# A nanobody against a bacterial restriction endonuclease

The surface this nanobody covers on its target, a bacterial restriction endonuclease, has three main parts: a glutamate-rich helix near the N-terminus, a later helix and loop bearing an aspartate and two arginines, and an acidic C-terminal stretch that ends in two hydrophobic residues. All structures and binding effects here are computed, not measured.

Target: MPSALEYEQQILTYDWEQLLTLWEAVESRDTPDWDAGKAFEYLVLRAFQLDQADVVYPYGVRVSGAEIEQIDGILYTEGLACLVECKDWSDGVSIEPIAKMRNQLMRRHASTIGIVFSQGGFTVPAIILARYVAPQMILLWNGDEVGYALRQRQMRSSLRAKYRFCIEQGDPLFDIRPREEREVL

Starting nanobody: QVQLVESGGGLVQAGGSLRLSCAASRRTSRIDAMAWFRQAPGKEREFVAKIKWGSGRTTYGDSVKGRFTISRDNAEYLVYLQMDSLKPEDTAVYYCAAKTYVKEGNKWDTKIYWGQGTQVTVSS

In silico complex, binder last:
Amino acid sequence: MPSALEYEQQILTYDWEQLLTLWEAVESRDTPDWDAGKAFEYLVLRAFQLDQADVVYPYGVRVSGAEIEQIDGILYTEGLACLVECKDWSDGVSIEPIAKMRNQLMRRHASTIGIVFSQGGFTVPAIILARYVAPQMILLWNGDEVGYALRQRQMRSSLRAKYRFCIEQGDPLFDIRPREEREVL
Amino acid sequence: QVQLVESGGGLVQAGGSLRLSCAASRRTSRIDAMAWFRQAPGKEREFVAKIKWGSGRTTYGDSVKGRFTISRDNAEYLVYLQMDSLKPEDTAVYYCAAKTYVKEGNKWDTKIYWGQGTQVTVSS
Repeated sequence: MPSALEYEQQILTYDWEQLLTLWEAVESRDTPDWDAGKAFEYLVLRAFQLDQADVVYPYGVRVSGAEIEQIDGILYTEGLACLVECKDWSDGVSIEPIAKMRNQLMRRHASTIGIVFSQGGFTVPAIILARYVAPQMILLWNGDEVGYALRQRQMRSSLRAKYRFCIEQGDPLFDIRPREEREVL
Repeated sequence: QVQLVESGGGLVQAGGSLRLSCAASRRTSRIDAMAWFRQAPGKEREFVAKIKWGSGRTTYGDSVKGRFTISRDNAEYLVYLQMDSLKPEDTAVYYCAAKTYVKEGNKWDTKIYWGQGTQVTVSS
């Protein structure tokens, strides 16, 4: 079973086209070289890194030899410091990952924001909870948005758009895709 | 360029079943989703069913939910529409569509391709 360092070394060799191919494998749930959920975690961070963001890959936070948190990643970009959570579940993310992210943010500087990436999207209760986490901010990205941002090589600008919309309108689920991409054929 | 060829259309009695197939030609394009639409004479084209190519996630039009099933074979570039409990109102030309993405420089743009259609007639 590959270590966190081995996954990081592997993903660092990927360019944009290799990431898009990996994304297609994540969507089809056909990632035999990756433990469950790991492909999506490392993919998202690598995509931001290729788009010139400063990233920290997944790591464990330890106190007195015990792991107290597993962090899926950190983003420093667009003047933002972001804590990352990734879920590649086929079903939408429920309230538990949002509540977990809020708890992690409570242990960080107040300017830190959260981002939850969910391949299968979000349940209505999860979206509602994400709107009520003030003074924290948790931005929500679904899988279709991840795919779109990868195809456009626009990870940073997409994050900025979601952040600005959340500030201006209070909605953490702004869909970065143009209307034509969201419509049924 | 992607070419789509539908097959399996025909005449069937109400309550019967029919299976449509659509074959996509192999090209350099990447497929995002495939879908079925239908158009009855004098009516606008109506969404029937869609399948996301990678995830297999499906979406159905309200008038066909519970009766029609879309599926795909990724390796063979085939999409199917199993139509059960057919009604005279299902009579239409059925079109296969593919939502693909095509590389434009360092980005990928969405492009939609359509088949020529196959006639389905449901007699009462």

Residues are numbered sequentially along each chain, not by an antibody scheme. Each mutant is made from, and compared with, the current lead, which is initially the starting nanobody.

## Arg30Leu

With Arg30Leu, predicted binding drops sharply. The binder's Arg30, in CDR1, forms salt bridges with target Glu17 and Glu24 and rests against Leu20. Leucine offers hydrophobic surface but no charge, and the mutant has no reliable modelled position on the target.

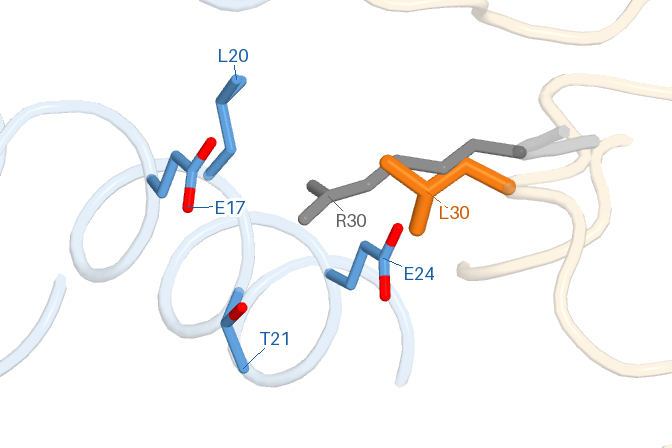
Arg30Leu beside target Glu17, Leu20, Thr21 and Glu24, with the old side chain gray, the new one orange and the target's residues blue. The close-ups each come from a single predicted structure, whose polar contacts are dashed; only those that persist from model to model count as bonds in the text.

## Trp108Phe

The Trp108Phe mutant is predicted to be about on par with the current lead. In CDR3, Trp108 hydrogen-bonds to target Glu17, packs against Glu17, Leu20 and Arg151, and makes backbone hydrogen bonds to Arg151 and Gln152. Phenylalanine gives up the Glu17 contacts but keeps the rest, suggesting that the indole's hydrogen bond is dispensable.

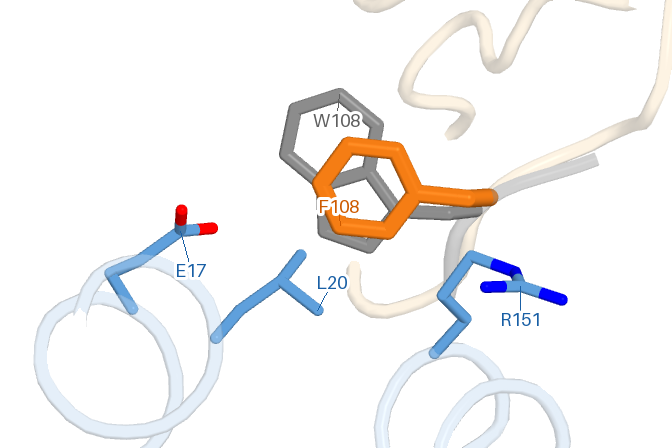
Trp108Phe with target Glu17, Leu20 and Arg151.

## Arg30Gly

For Arg30Gly, computed affinity is far down. Glycine removes the side chain that spans target Glu17 and Glu24, leaving nothing to cover Leu20 either. No dependable complex emerges.

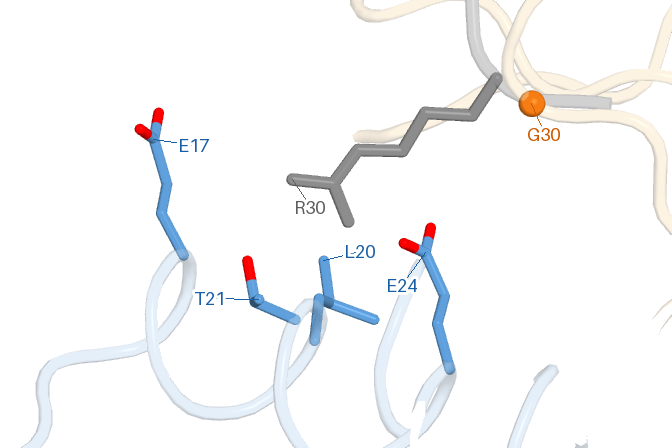
Arg30Gly with target Glu17, Leu20, Thr21 and Glu24.

## Arg30Asn

The Arg30Asn mutant is predicted to engage the target much less strongly than the current lead. Its placement is uncertain. Asparagine can donate hydrogen bonds, but it is short and neutral, so polarity alone seems unable to replace arginine's two salt bridges.

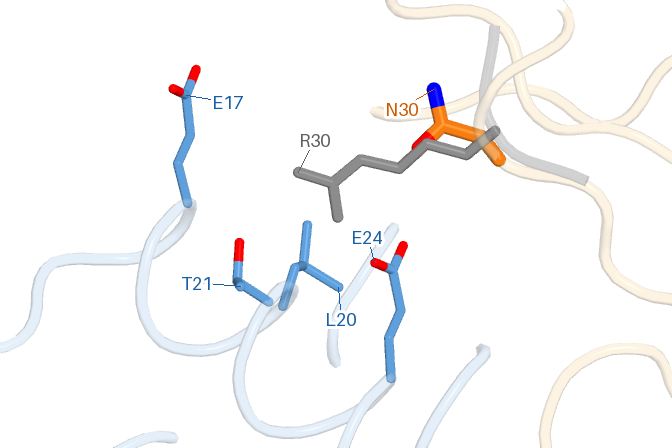
Arg30Asn with target Glu17, Leu20, Thr21 and Glu24.

## Ser55Lys and Asn106Asp

Given Ser55Lys and Asn106Asp, the mutant is expected to roughly equal the current lead in binding. In CDR2, Ser55 shares a backbone hydrogen bond with target Glu27, whereas lysine only grazes Ser28. In CDR3, Asp106 retains asparagine's packing and backbone hydrogen bond with target Arg153 and adds a salt bridge to it. The binder's Lys52 meanwhile loses its salt bridge to Asp144. Gains and losses may cancel, but the two substitutions cannot be judged separately.

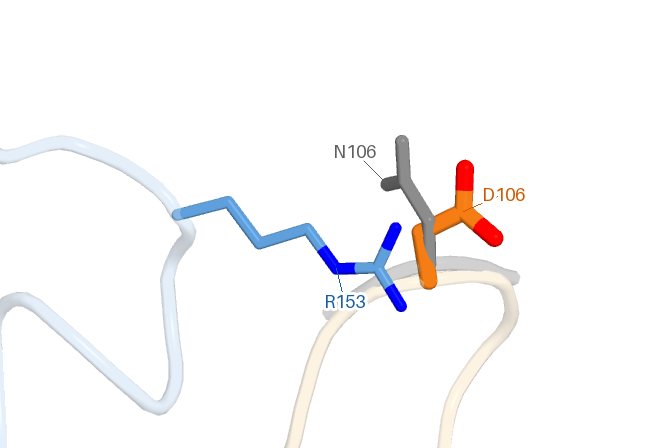
Asn106Asp with target Arg153.

## Tyr101Trp

With Tyr101Trp, predicted binding stays about level. This CDR3 tyrosine lies against target Arg151, and the larger ring reaches Glu181 as well. The binder's Phe37 gains contact with Val184, but its Arg30 leaves Leu20 and its Trp108 loses the hydrogen bond to Glu17. The extra bulk seems to redistribute contacts without net benefit.

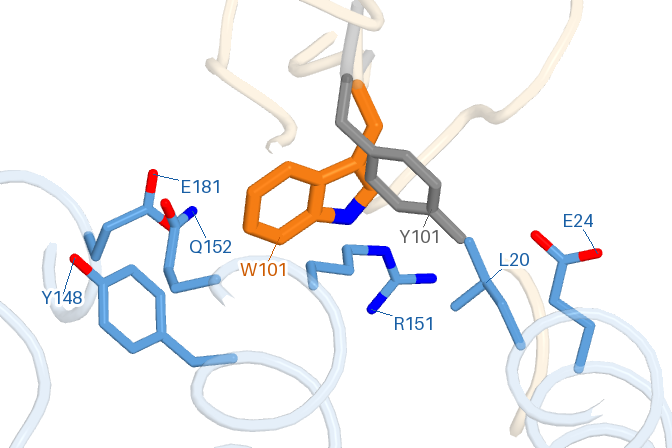
Tyr101Trp among target residues including Arg151 and Glu181.

## Trp108Asp

The Trp108Asp mutant is predicted to bind far more loosely than the current lead, and it cannot be placed with confidence. Aspartate removes the ring that covers target Leu20 and Arg151 and would bring negative charge near Glu17. Both plausibly contribute.

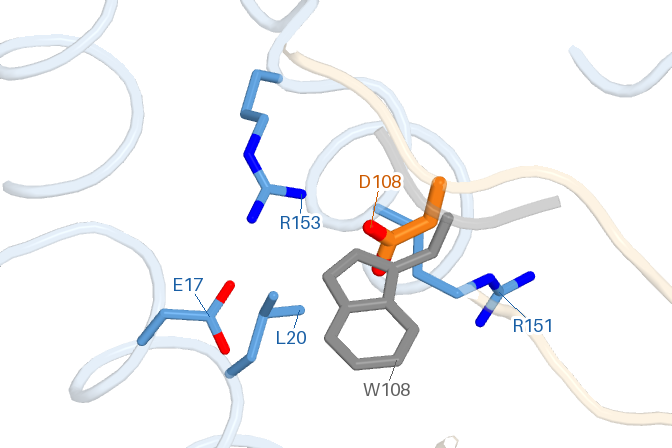
Trp108Asp with target Glu17, Leu20, Arg151 and Arg153.

## Lys50Arg

For Lys50Arg, computed affinity is essentially flat. This CDR2 lysine just brushes target Val184, and arginine just brushes Leu185. Exchanging one marginal contact for another, with the charge preserved, apparently matters little.

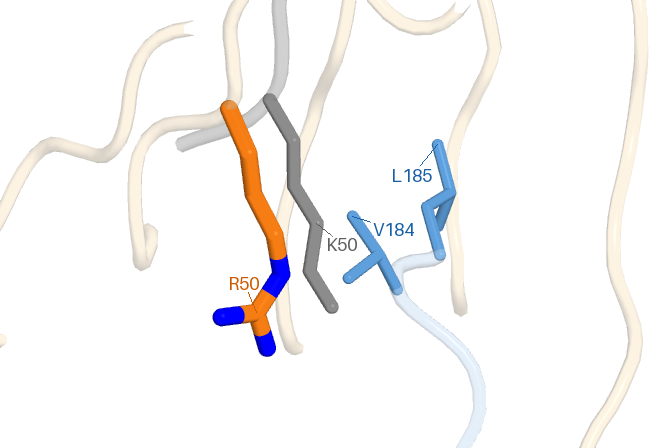
Lys50Arg with target Val184 and Leu185.

## Arg30Tyr

The Arg30Tyr mutant is predicted to engage the target far more weakly than the current lead, with no trustworthy binding geometry. Tyrosine has size and a hydrogen-bond donor but cannot form salt bridges with target Glu17 and Glu24. Taken with leucine, glycine and asparagine, it points to a need for positive charge on a long side chain.

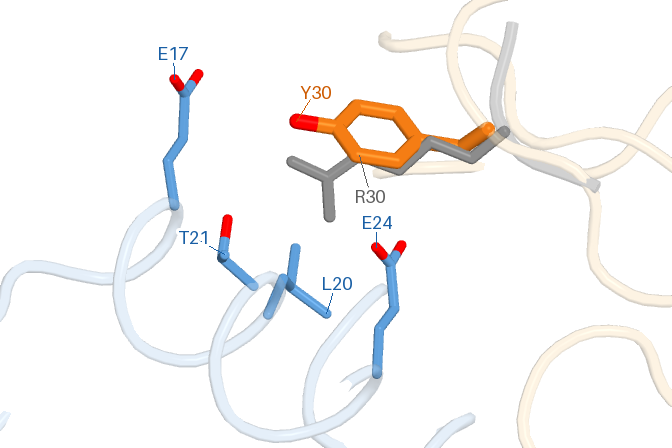
Arg30Tyr with target Glu17, Leu20, Thr21 and Glu24.

## Lys107Pro

Given Lys107Pro, the mutant is expected to fall far short of the current lead in binding. Lys107 packs against target Gln152, between two CDR3 residues whose backbones hydrogen-bond to the target. Proline restricts backbone geometry and may distort this segment, though the modelled complex is too uncertain to show it.

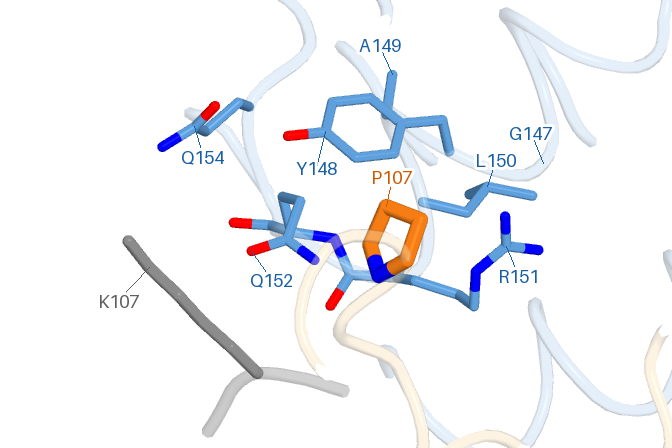
Lys107Pro, laid onto the earlier design's pose, near target Arg151, Gln152 and Gln154.

## Lys52Thr

With Lys52Thr, predicted binding drops. Threonine is too short and lacks the charge to reproduce this CDR2 lysine's salt bridge with target Asp144, and the mutant's position is poorly defined. The lost bridge may be only part of the cause, since the Ser55Lys and Asn106Asp mutant also lacks it yet holds level.

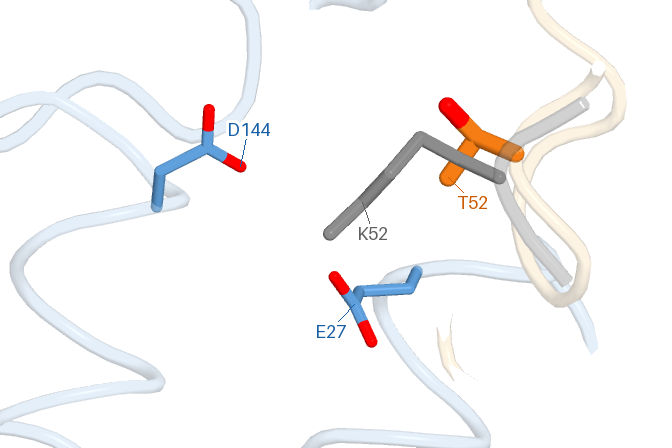
Lys52Thr with target Glu27 and Asp144.

## Asp109Glu

The Asp109Glu mutant is predicted to bind more tightly than the current lead. Either acid at this CDR3 position makes only glancing contact with target Gln152. Elsewhere, the binder's Arg57 gains a hydrogen bond to the backbone of target Ser90, but the local contacts do not explain the improvement. This mutant becomes the current lead.

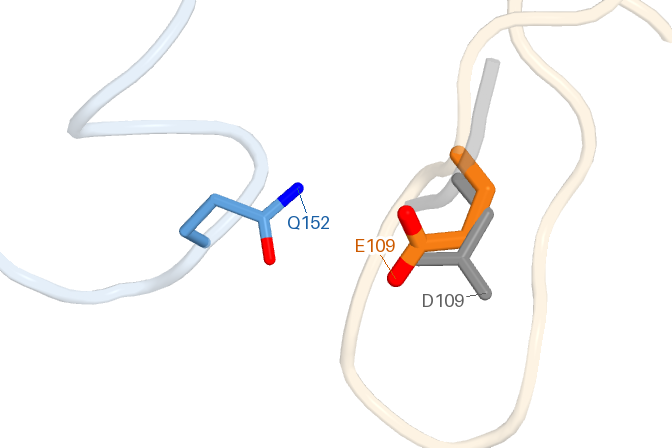
Asp109Glu with target Gln152.

## Trp108Lys

For Trp108Lys, computed affinity is steeply down. Lysine forms a salt bridge with target Glu17, still touches Leu20 and Arg151, and preserves the backbone hydrogen bonds. However, the binder's Arg30 loses both its Glu17 bridge and its Leu20 contact, while contacts at the target's C-terminus shift, including a new bridge from binder Lys99 to Glu181. Lysine may compete with Arg30 for Glu17, and a flexible chain probably fills this site less well than a ring.

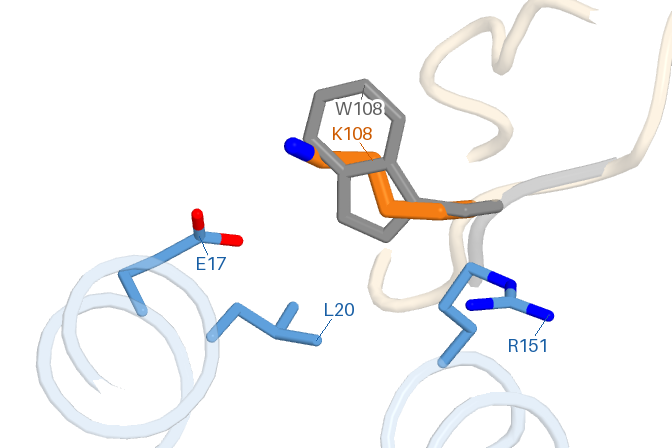
Trp108Lys with target Glu17, Leu20 and Arg151.

## Trp108Tyr and Ile112Arg

With Trp108Tyr and Ile112Arg, the mutant is predicted to engage the target more strongly than the current lead. Tyrosine reproduces tryptophan's contacts, including the hydrogen bond to target Glu17. Later in CDR3, Arg112 packs against target Leu185 as isoleucine does, and adds hydrogen bonds to the backbones of Glu180 and Leu185.

The binder's Lys50 also gains a hydrogen bond to the Val184 backbone, and its Lys103 packs against Glu17, while its Ala97 loses contact with Leu185. A long cation is a reasonable match for the acidic tail, but neither substitution is tested alone, so the credit belongs to the pair. Both are carried forward.

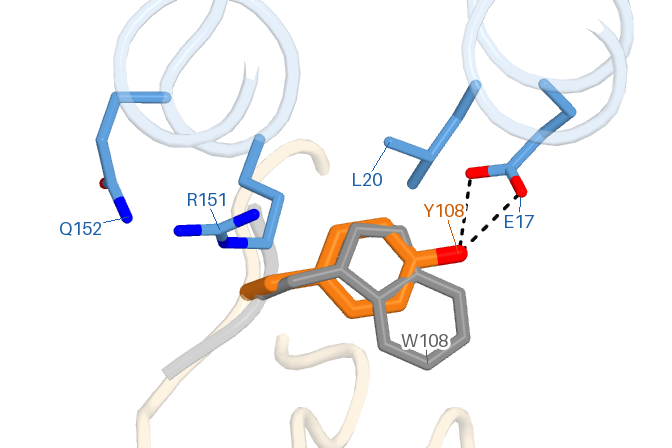
Trp108Tyr with target Glu17, Leu20, Arg151 and Gln152.

## Lys107Leu and Arg112Asn

Given Lys107Leu and Arg112Asn, the mutant is expected to fall short of the current lead in binding. Leu107 keeps the contact with target Gln152 and adds Arg153. Asn112 still touches target Leu185 but makes neither of arginine's hydrogen bonds, and the binder's Lys50 loses its bond to Val184. Around Leu185, binder Ala97 and Trp114 gain contact as Ala35 loses it. Fewer hydrogen bonds to the tail could explain the decline, although Leu107 may share responsibility.

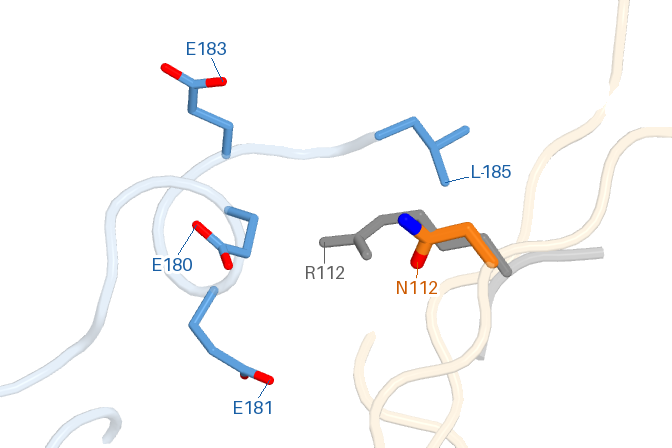
Arg112Asn with target Glu180, Glu181, Glu183 and Leu185.

## Gly54Asn

With Gly54Asn, predicted binding rises. This CDR2 glycine scarcely reaches target Glu27 and Ser28. Asparagine packs against Glu27 and hydrogen-bonds to it, and a backbone hydrogen bond to Ser28 also forms. A small amide appears well suited to closing this polar gap, and the substitution joins the current lead.

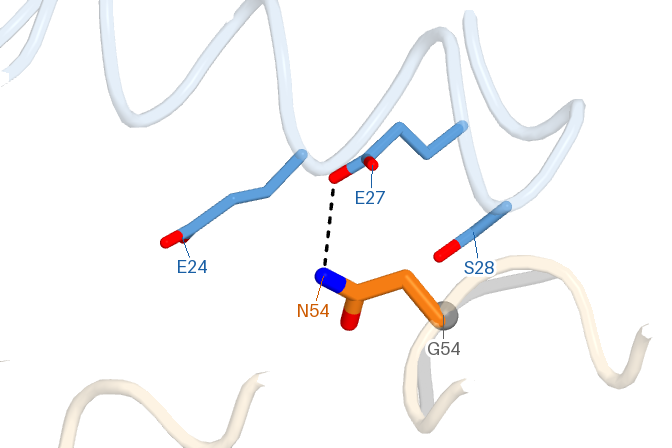
Gly54Asn with target Glu24, Glu27 and Ser28.

## Tyr101Val

The Tyr101Val mutant is predicted to bind more loosely than the current lead. In that lead, Tyr101 both packs against target Arg151 and hydrogen-bonds to it. Valine keeps only the packing, and the binder's Tyr108 loses its packing against Glu17. Since tryptophan is tolerated here, a broad aromatic face may matter more than the hydroxyl.

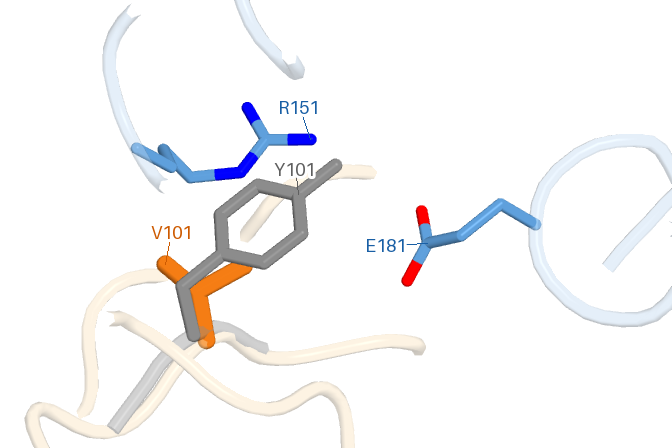
Tyr101Val with target Arg151 and Glu181.

## The resulting design

The best design carries Gly54Asn, Trp108Tyr, Asp109Glu and Ile112Arg. It is predicted to bind far better than the starting nanobody, with a confidently modelled interface.

Final nanobody: QVQLVESGGGLVQAGGSLRLSCAASRRTSRIDAMAWFRQAPGKEREFVAKIKWNSGRTTYGDSVKGRFTISRDNAEYLVYLQMDSLKPEDTAVYYCAAKTYVKEGNKYETKRYWGQGTQVTVSS

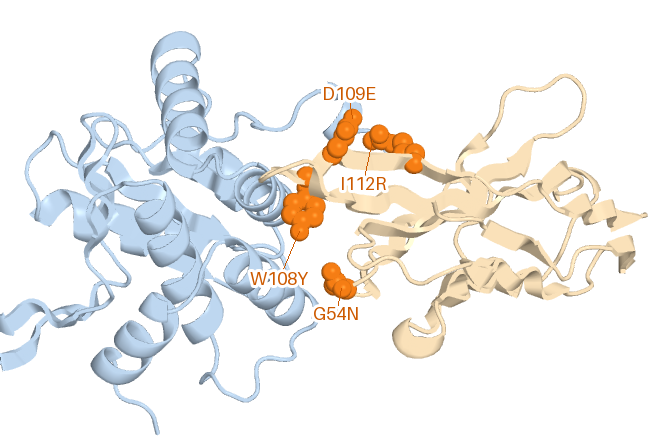
The whole final complex, with the target pale blue, the binder pale orange and the side chains that differ from the start as orange spheres.

## What this target wants from a binder

At the acidic helix, the predictions favor arginine at binder position 30, bridging target Glu17 and Glu24, with Lys103 also pairing with Glu17. They favor an aromatic ring at 108, against target Leu20 and Arg151, and another at 101 beside Arg151. In CDR2, they favor asparagine at 54 for target Glu27 and lysine at 52 for Asp144.

The target's tail is held by nonpolar contacts from binder Ala35, Phe37 and Phe47 and by hydrogen bonds from Lys50, Lys99, Thr110 and Arg112, the last favored in company with Tyr108. Glutamate is preferred to aspartate at 109, for unclear reasons.

The predictions argue against neutral residues at 30, charged residues at 108, valine at 101, threonine at 52 and proline at 107, where the CDR3 backbone runs along target Arg151 to Arg153. A new salt bridge is no guarantee of better predicted binding, particularly when an existing one is lost alongside it.